A protein surface that sets hydrophobic side chains beside charged ones poses a double problem: a binder must cover the former without stripping water from the latter and leaving them unpaired. The target here, a thioredoxin family protein, presented such a surface across its helices and loops, and the binder was a nanobody.

Target sequence: MRFPRWIFAAVMLMAAATARPSTRTIYPDPAQAHADIAAALKTAAATHKHVLLDFGGNWCGDCIVLDMYFHNQQNRPLLDANYVVVHINVGHLDENLDIARRYQVPVEHGVPEVAVLSETGKLLYSSRTKELELAVQRSDESAVTRFLIQWKPSKQGCSMMATNC

Starting nanobody: QVQLVESGGGVVQPGRSLRLSCAASGFIEEILLMGWYRQAPGKQRELVASIVVEFDATNYADSVKGRFTISRDNSKNTMYLQMNSLKPEDTAVYYCATYAYVRGSTTPSLHWGQGTQVTVSS

The predicted pose of the binder on its target:
Amino acid sequence: MRFPRWIFAAVMLMAAATARPSTRTIYPDPAQAHADIAAALKTAAATHKHVLLDFGGNWCGDCIVLDMYFHNQQNRPLLDANYVVVHINVGHLDENLDIARRYQVPVEHGVPEVAVLSETGKLLYSSRTKELELAVQRSDESAVTRFLIQWKPSKQGCSMMATNC
Amino acid sequence: QVQLVESGGGVVQPGRSLRLSCAASGFIEEILLMGWYRQAPGKQRELVASIVVEFDATNYADSVKGRFTISRDNSKNTMYLQMNSLKPEDTAVYYCATYAYVRGSTTPSLHWGQGTQVTVSS
């Protein structure tokens, strides 16, 4: 009556059913946001980078265009060298609002919105107006470049008072 | 490799219409966004219209809103820009662009067409 190996084989076959995701997107499942931030802070501390929180949604055309500008030929080296990017999915402005409030990002006024954290999680920048949304609307890719330069980590041993930074 | 091929540019009088087409080909796995940019002589390239493919969500620059219409044919990976009531300030090279996942990549990448000239003059 008892069948040991054939039952185990049937269980192993069930594990092969998850072949591939149907669609790849920039903003992951909203439920991932807290874990993604924690992982990014760990990476940022290990690599001396800032964390760039990118609040948006996959339905948001301006959000996708901003991601294009972050990853264009000029900006990608700056981004990769200085930042750990976390895409925070806000649904239709109704998900992860606790995270947005924590980092003073007014997602209820629209997306895209961003925040910059130090490697230790200190808030350095929060978009309280539509600065990057306006850069996208005006096709001002250089505004994104200036933003990335402005908020990247300082050279070790540099301060705002030093002239050689 | 991704290729974008534009067509439909030309010289027209003010008030007339043109329809631009962009056909995407190659090993494209998922297109996130398709868009039309333009660059006039001596100016920076600007986004004219875009469509978020999964949602068919469109967006337009204020200067073309109400005159231009972006659309796509889902069955052919083809995007269109219908340009009505053309003005001299619409004179530019028009580029199509995609932001897409391509075969063998885990991150999306930006791809550009070669551009097509639109000239609006009397």

All structures and binding effects were computed rather than measured. Residues are numbered sequentially along each chain, not by an antibody scheme. Each variant was compared with the baseline, the best design up to that point.

Once L33W and V52I were made, the predicted interaction was severely undermined. Leu33 in CDR1 had rested against the target's Ile64 and Val65, and Val52 in CDR2 against Ile64. The variant could not be placed reliably, so its contacts offered no explanation, and neither substitution could be blamed alone. Both were discarded.

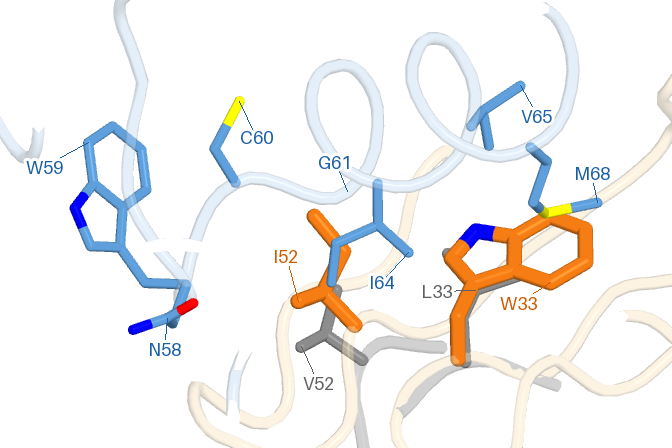
L33W and V52I are laid onto the earlier pose, with old side chains gray, new ones orange and target residues, including Trp59, Ile64 and Val65, blue. Throughout, dashed lines are the polar contacts of just the one model drawn; a bond that most other predictions lack is treated as absent in the text.

The variant combining E29D and Y101E was expected to bind more weakly than the baseline. Glu29 in CDR1 had formed a salt bridge with the target's Arg24, while Tyr101 in CDR3 lay against that arginine and hydrogen-bonded to the backbone of neighboring Thr25. Neither replacement kept a steady contact, and the nanobody adopted a different pose.

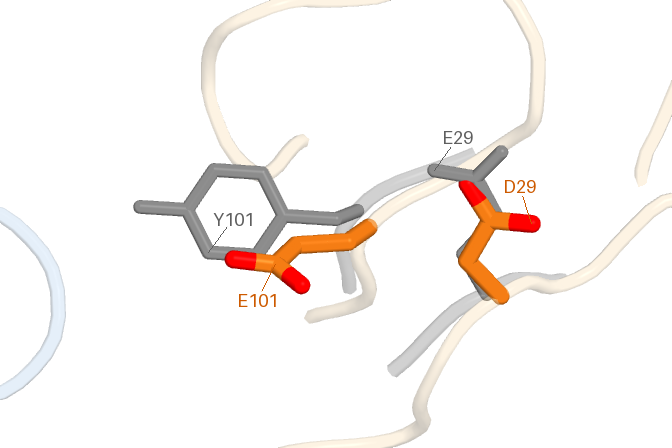
E29D and Y101E are shown with the old binder laid onto the new pose.

Y101D alone destabilized the modelled complex. Again the position lost its hold on the target's Arg24 and Thr25, and the pose changed. A carboxylate apparently could not replace the aromatic ring, even beside an arginine.

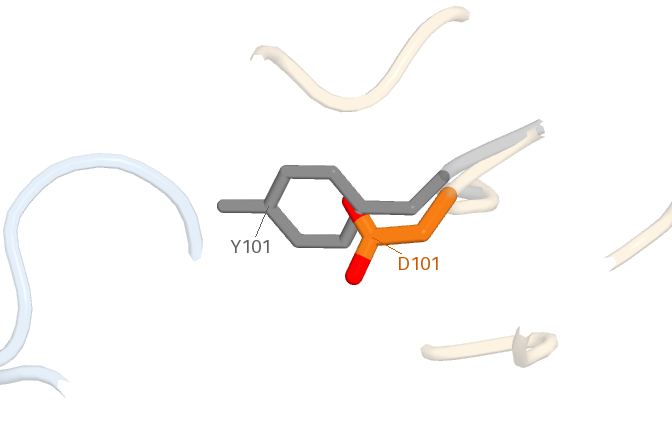
Y101D is shown with the old binder superimposed on the new pose.

The predicted effect of S105Y, in CDR3, was reduced target engagement. Ser105 had made a backbone hydrogen bond to the target's Arg24, whereas tyrosine only grazed that residue. The larger side chain may have kept the loop from approaching closely. The starting design remained the baseline.

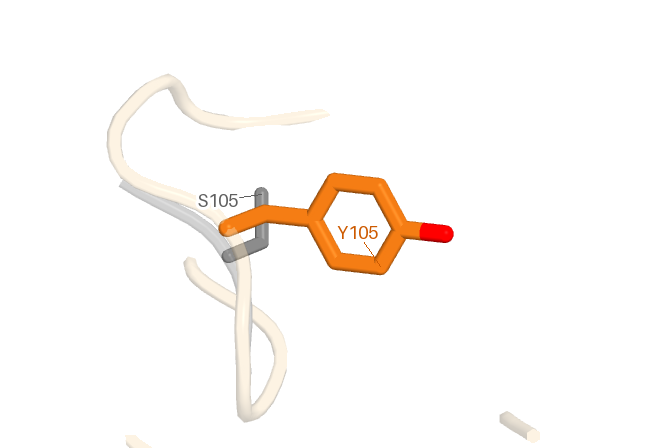
S105Y is shown in close-up.

F55N, in CDR2, improved predicted binding. Phe55 had packed against the target's Asn58 and Trp59, while asparagine only brushed Trp59 and Gly61. The pose shifted: framework Tyr37 replaced Arg45 as the partner of the target's Glu141, and framework Leu47 left the target's Val65 and Ser139 for Tyr69. Removing the ring may have let the whole nanobody settle more favorably. This variant became the baseline.

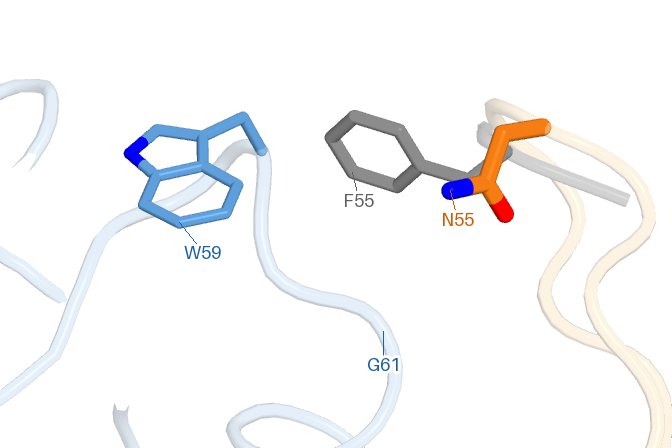
F55N is shown beside the target's Trp59 and Gly61, with the old binder laid onto the new pose.

Once L33F was made, the computed interaction was greatly strengthened. Leucine by now reached only the target's Val65 and Met68, but phenylalanine covered Ile64 too, suggesting that a broad ring better matched this hydrophobic helix face. As the pose shifted again, the binder's Glu30 gained a salt bridge to Arg24 and its Val52 met Trp59, while the recently formed framework contacts disappeared. L33F was carried forward.

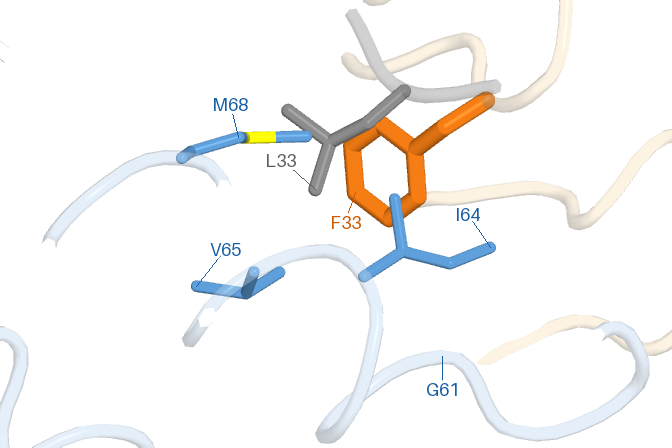
L33F is shown with the target's Ile64, Val65 and Met68.

The E54L variant was expected to bind far more weakly. Glu54 in CDR2 had lain against the target's Asn58 and Trp59. Leucine retained only Asn58, and the binder's Tyr101 stopped packing against Thr25. A branched hydrocarbon may have been a poor match for this partly polar loop.

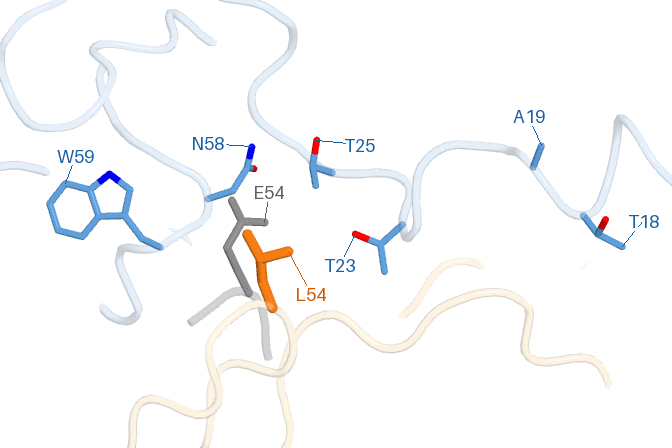
E54L is shown with target residues including Thr25, Asn58 and Trp59.

N55K strongly destabilized the predicted complex. The binder's Asn55 had been resting on the target's Trp59, but with lysine no dependable binding arrangement emerged. Length or positive charge might have been responsible, although there were no contacts from which to judge.

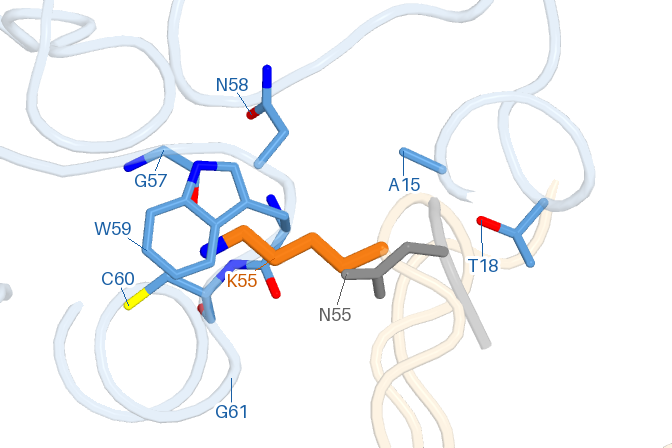
N55K is laid onto the earlier pose near the target's Asn58, Trp59 and Gly61.

The joint effect of E30Q and E54V was sharply reduced engagement in the model. The binder's Gln30 kept a hydrogen bond to the backbone of the target's Arg24 but lost the salt bridge, along with packing against Thr23 and Arg24. Its Val54 touched Trp59 but no longer Asn58. Either loss could have mattered, and neither substitution was kept.

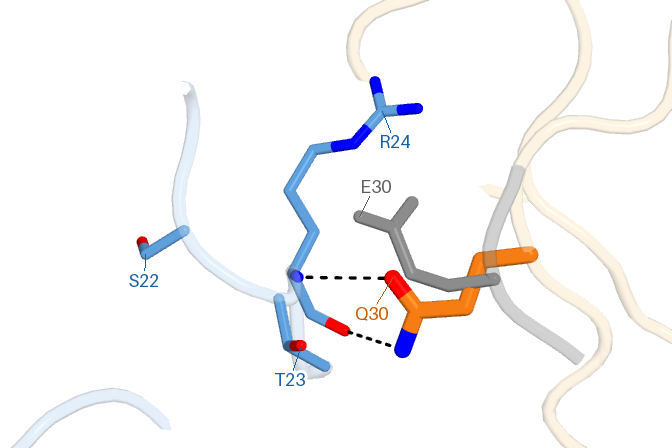
E30Q is shown with the target's Ser22, Thr23 and Arg24.

F33W and T107D together improved predicted binding. The binder's Trp33 covered the same Ile64, Val65 and Met68 patch as phenylalanine. In CDR3, where Thr107 had lacked a steady partner, aspartate packed against the target's His71 and formed a salt bridge with Arg76, though the binder's Glu30 lost its bridge to Arg24. The new charge pair was a plausible contributor, but the substitutions were not tested separately. Both entered the baseline. Tryptophan could evidently fit here, so its earlier failure probably involved V52I or the different surrounding sequence.

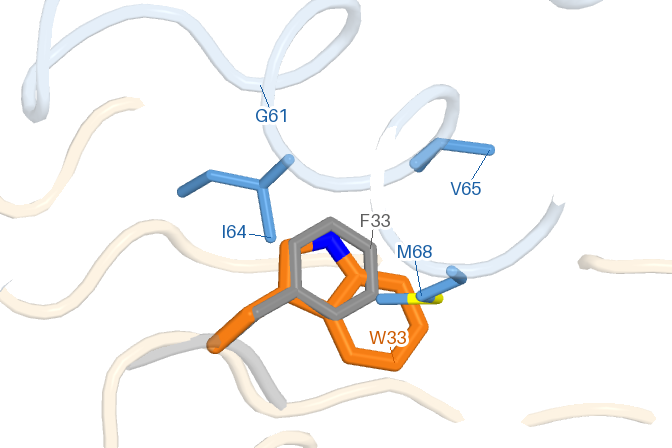
F33W is shown with the target's Ile64, Val65 and Met68.

Once E29D was made by itself, the predicted interaction was essentially preserved. The shorter acid still formed a salt bridge with the target's Arg24 and also packed against it. This suggested that Y101E had been the more damaging member of the earlier pair, although the background had since changed. The baseline kept Glu29.

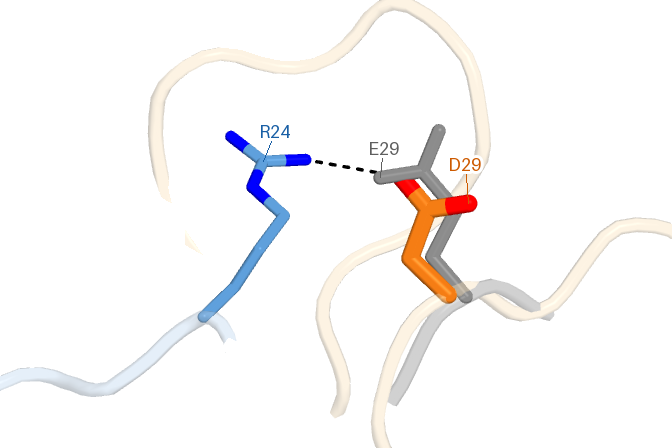
E29D is shown with the target's Arg24.

The N55T variant was expected to bind about as tightly as the baseline. Threonine maintained the contact with the target's Trp59, although the binder's Glu54 lost its own. A compact polar residue seemed sufficient at position 55, and asparagine stayed.

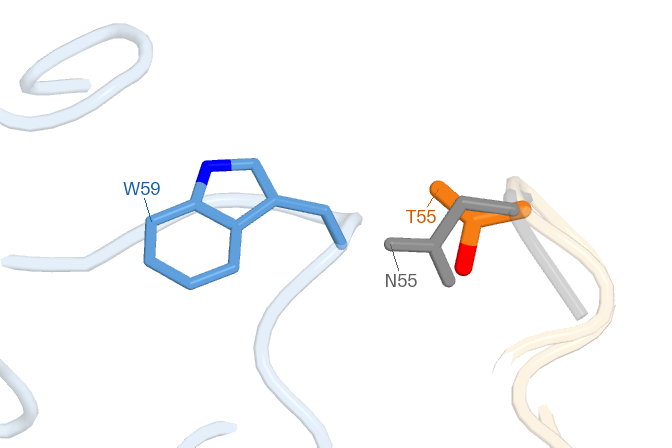
N55T is shown with the target's Trp59.

Y99R, in CDR3, greatly destabilized the modelled complex. Tyr99 had packed against the target's Ile64, Asp67 and Met68 while hydrogen-bonding to His71 and to both the side chain and backbone of Asp67. Arginine kept the packing but exchanged those bonds for a salt bridge to Asp67. Elsewhere the binder's Asp107 lost His71 and Arg76, and its Glu54 lost Trp59. New contacts from the binder's Leu47 and Asn59 apparently could not compensate. An attractive charge pair thus seemed to cost a wider network of interactions.

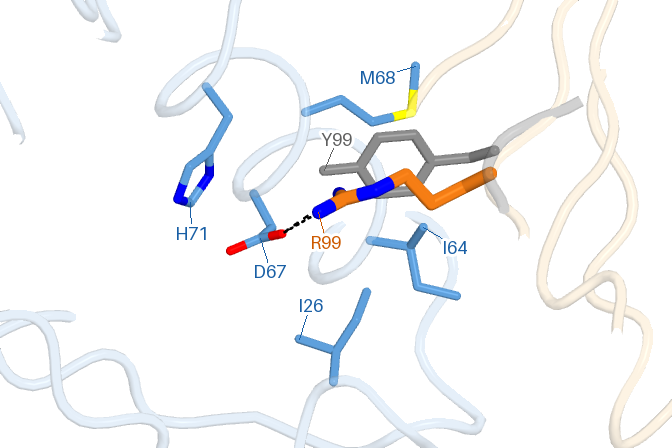
Y99R is shown with the target's Ile64, Asp67, Met68 and His71.

With E30I, computed engagement was comparable to that of the baseline. By this stage the binder's Glu30 merely leaned on the target's Thr23, and isoleucine skimmed Ser22 and Arg24. With its salt bridge already gone, the position probably had little to lose. The substitution was not retained.

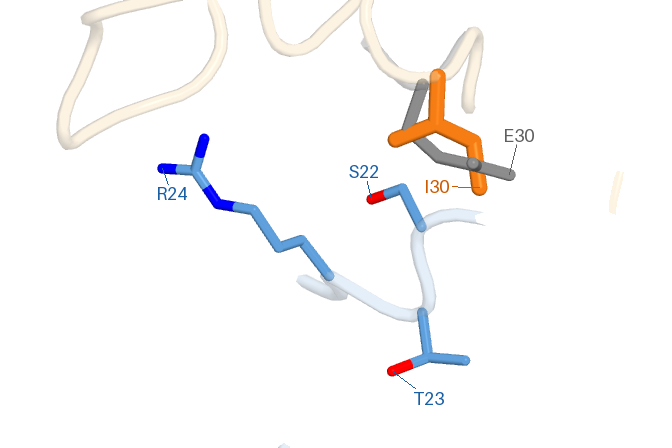
E30I is shown with the target's Ser22, Thr23 and Arg24.

N59D, in CDR2, left predicted binding about the same. The binder's Asn59 had no lasting contact in the baseline, and aspartate brought a like charge near the target's Asp62. Water may have screened the repulsion, or a new contact between the binder's Tyr99 and the target's Ile26 may have offset it. Asn59 was kept.

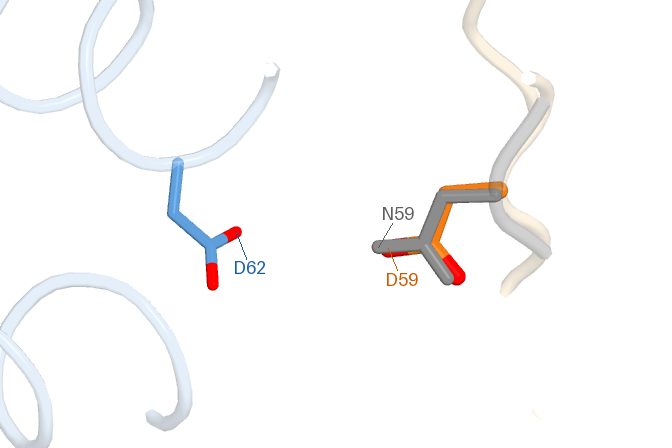
N59D is shown with the target's Asp62.

Once E54N was made, the modelled interaction remained much as before. Asparagine packed against the target's Asn58 and Trp59 as glutamate had. The binder's Thr106 added a backbone hydrogen bond to Arg24 and its Asp107 packed against Arg76, without a net gain. Given the leucine result, position 54 appeared to depend on polarity or shape more than charge. The baseline was unchanged.

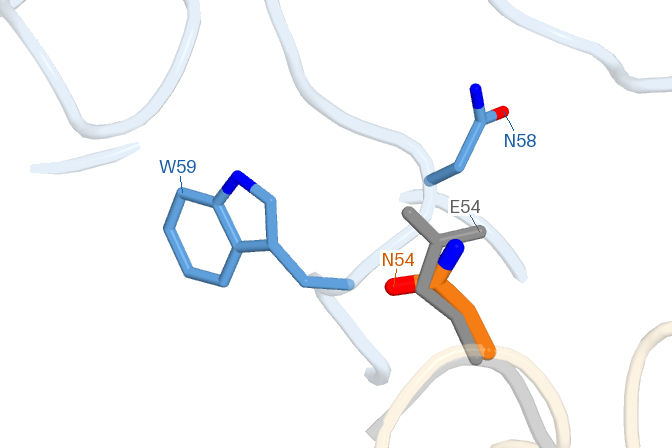
E54N is shown with the target's Asn58 and Trp59.

The best design therefore carried L33W, F55N and T107D relative to the start. It was predicted to bind far better than the starting nanobody, with a confidently modelled interface.

Final nanobody: QVQLVESGGGVVQPGRSLRLSCAASGFIEEILWMGWYRQAPGKQRELVASIVVENDATNYADSVKGRFTISRDNSKNTMYLQMNSLKPEDTAVYYCATYAYVRGSTDPSLHWGQGTQVTVSS

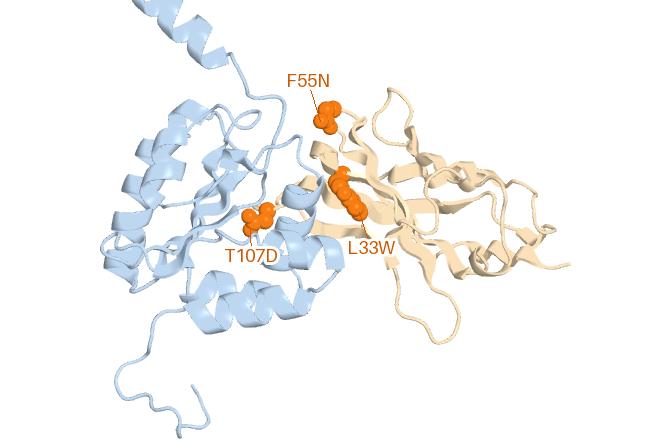
The final complex is shown with the target pale blue, the binder pale orange and the side chains that differ from the start as orange spheres.

Overall, the predictions favored a binder with aromatic side chains over the target's Ile64, Val65 and Met68: phenylalanine or tryptophan at position 33, and tyrosine at 99, which also hydrogen-bonded to Asp67 and His71. The binder's Val52 and Leu110 completed this hydrophobic cover. The target's Arg24 loop was held by an acid at 29, tyrosine at 101 and serine at 105. Aspartate at 107 paired with the target's Arg76, although its separate value was untested. Beside the target's Trp59, the predictions favored glutamate or asparagine at 54 and asparagine or threonine at 55, while binder positions 30 and 59 tolerated the substitutions tried in the final background. They disfavored acids at 101, arginine at 99, tyrosine at 105, phenylalanine or lysine at 55, and leucine, and possibly valine, at 54.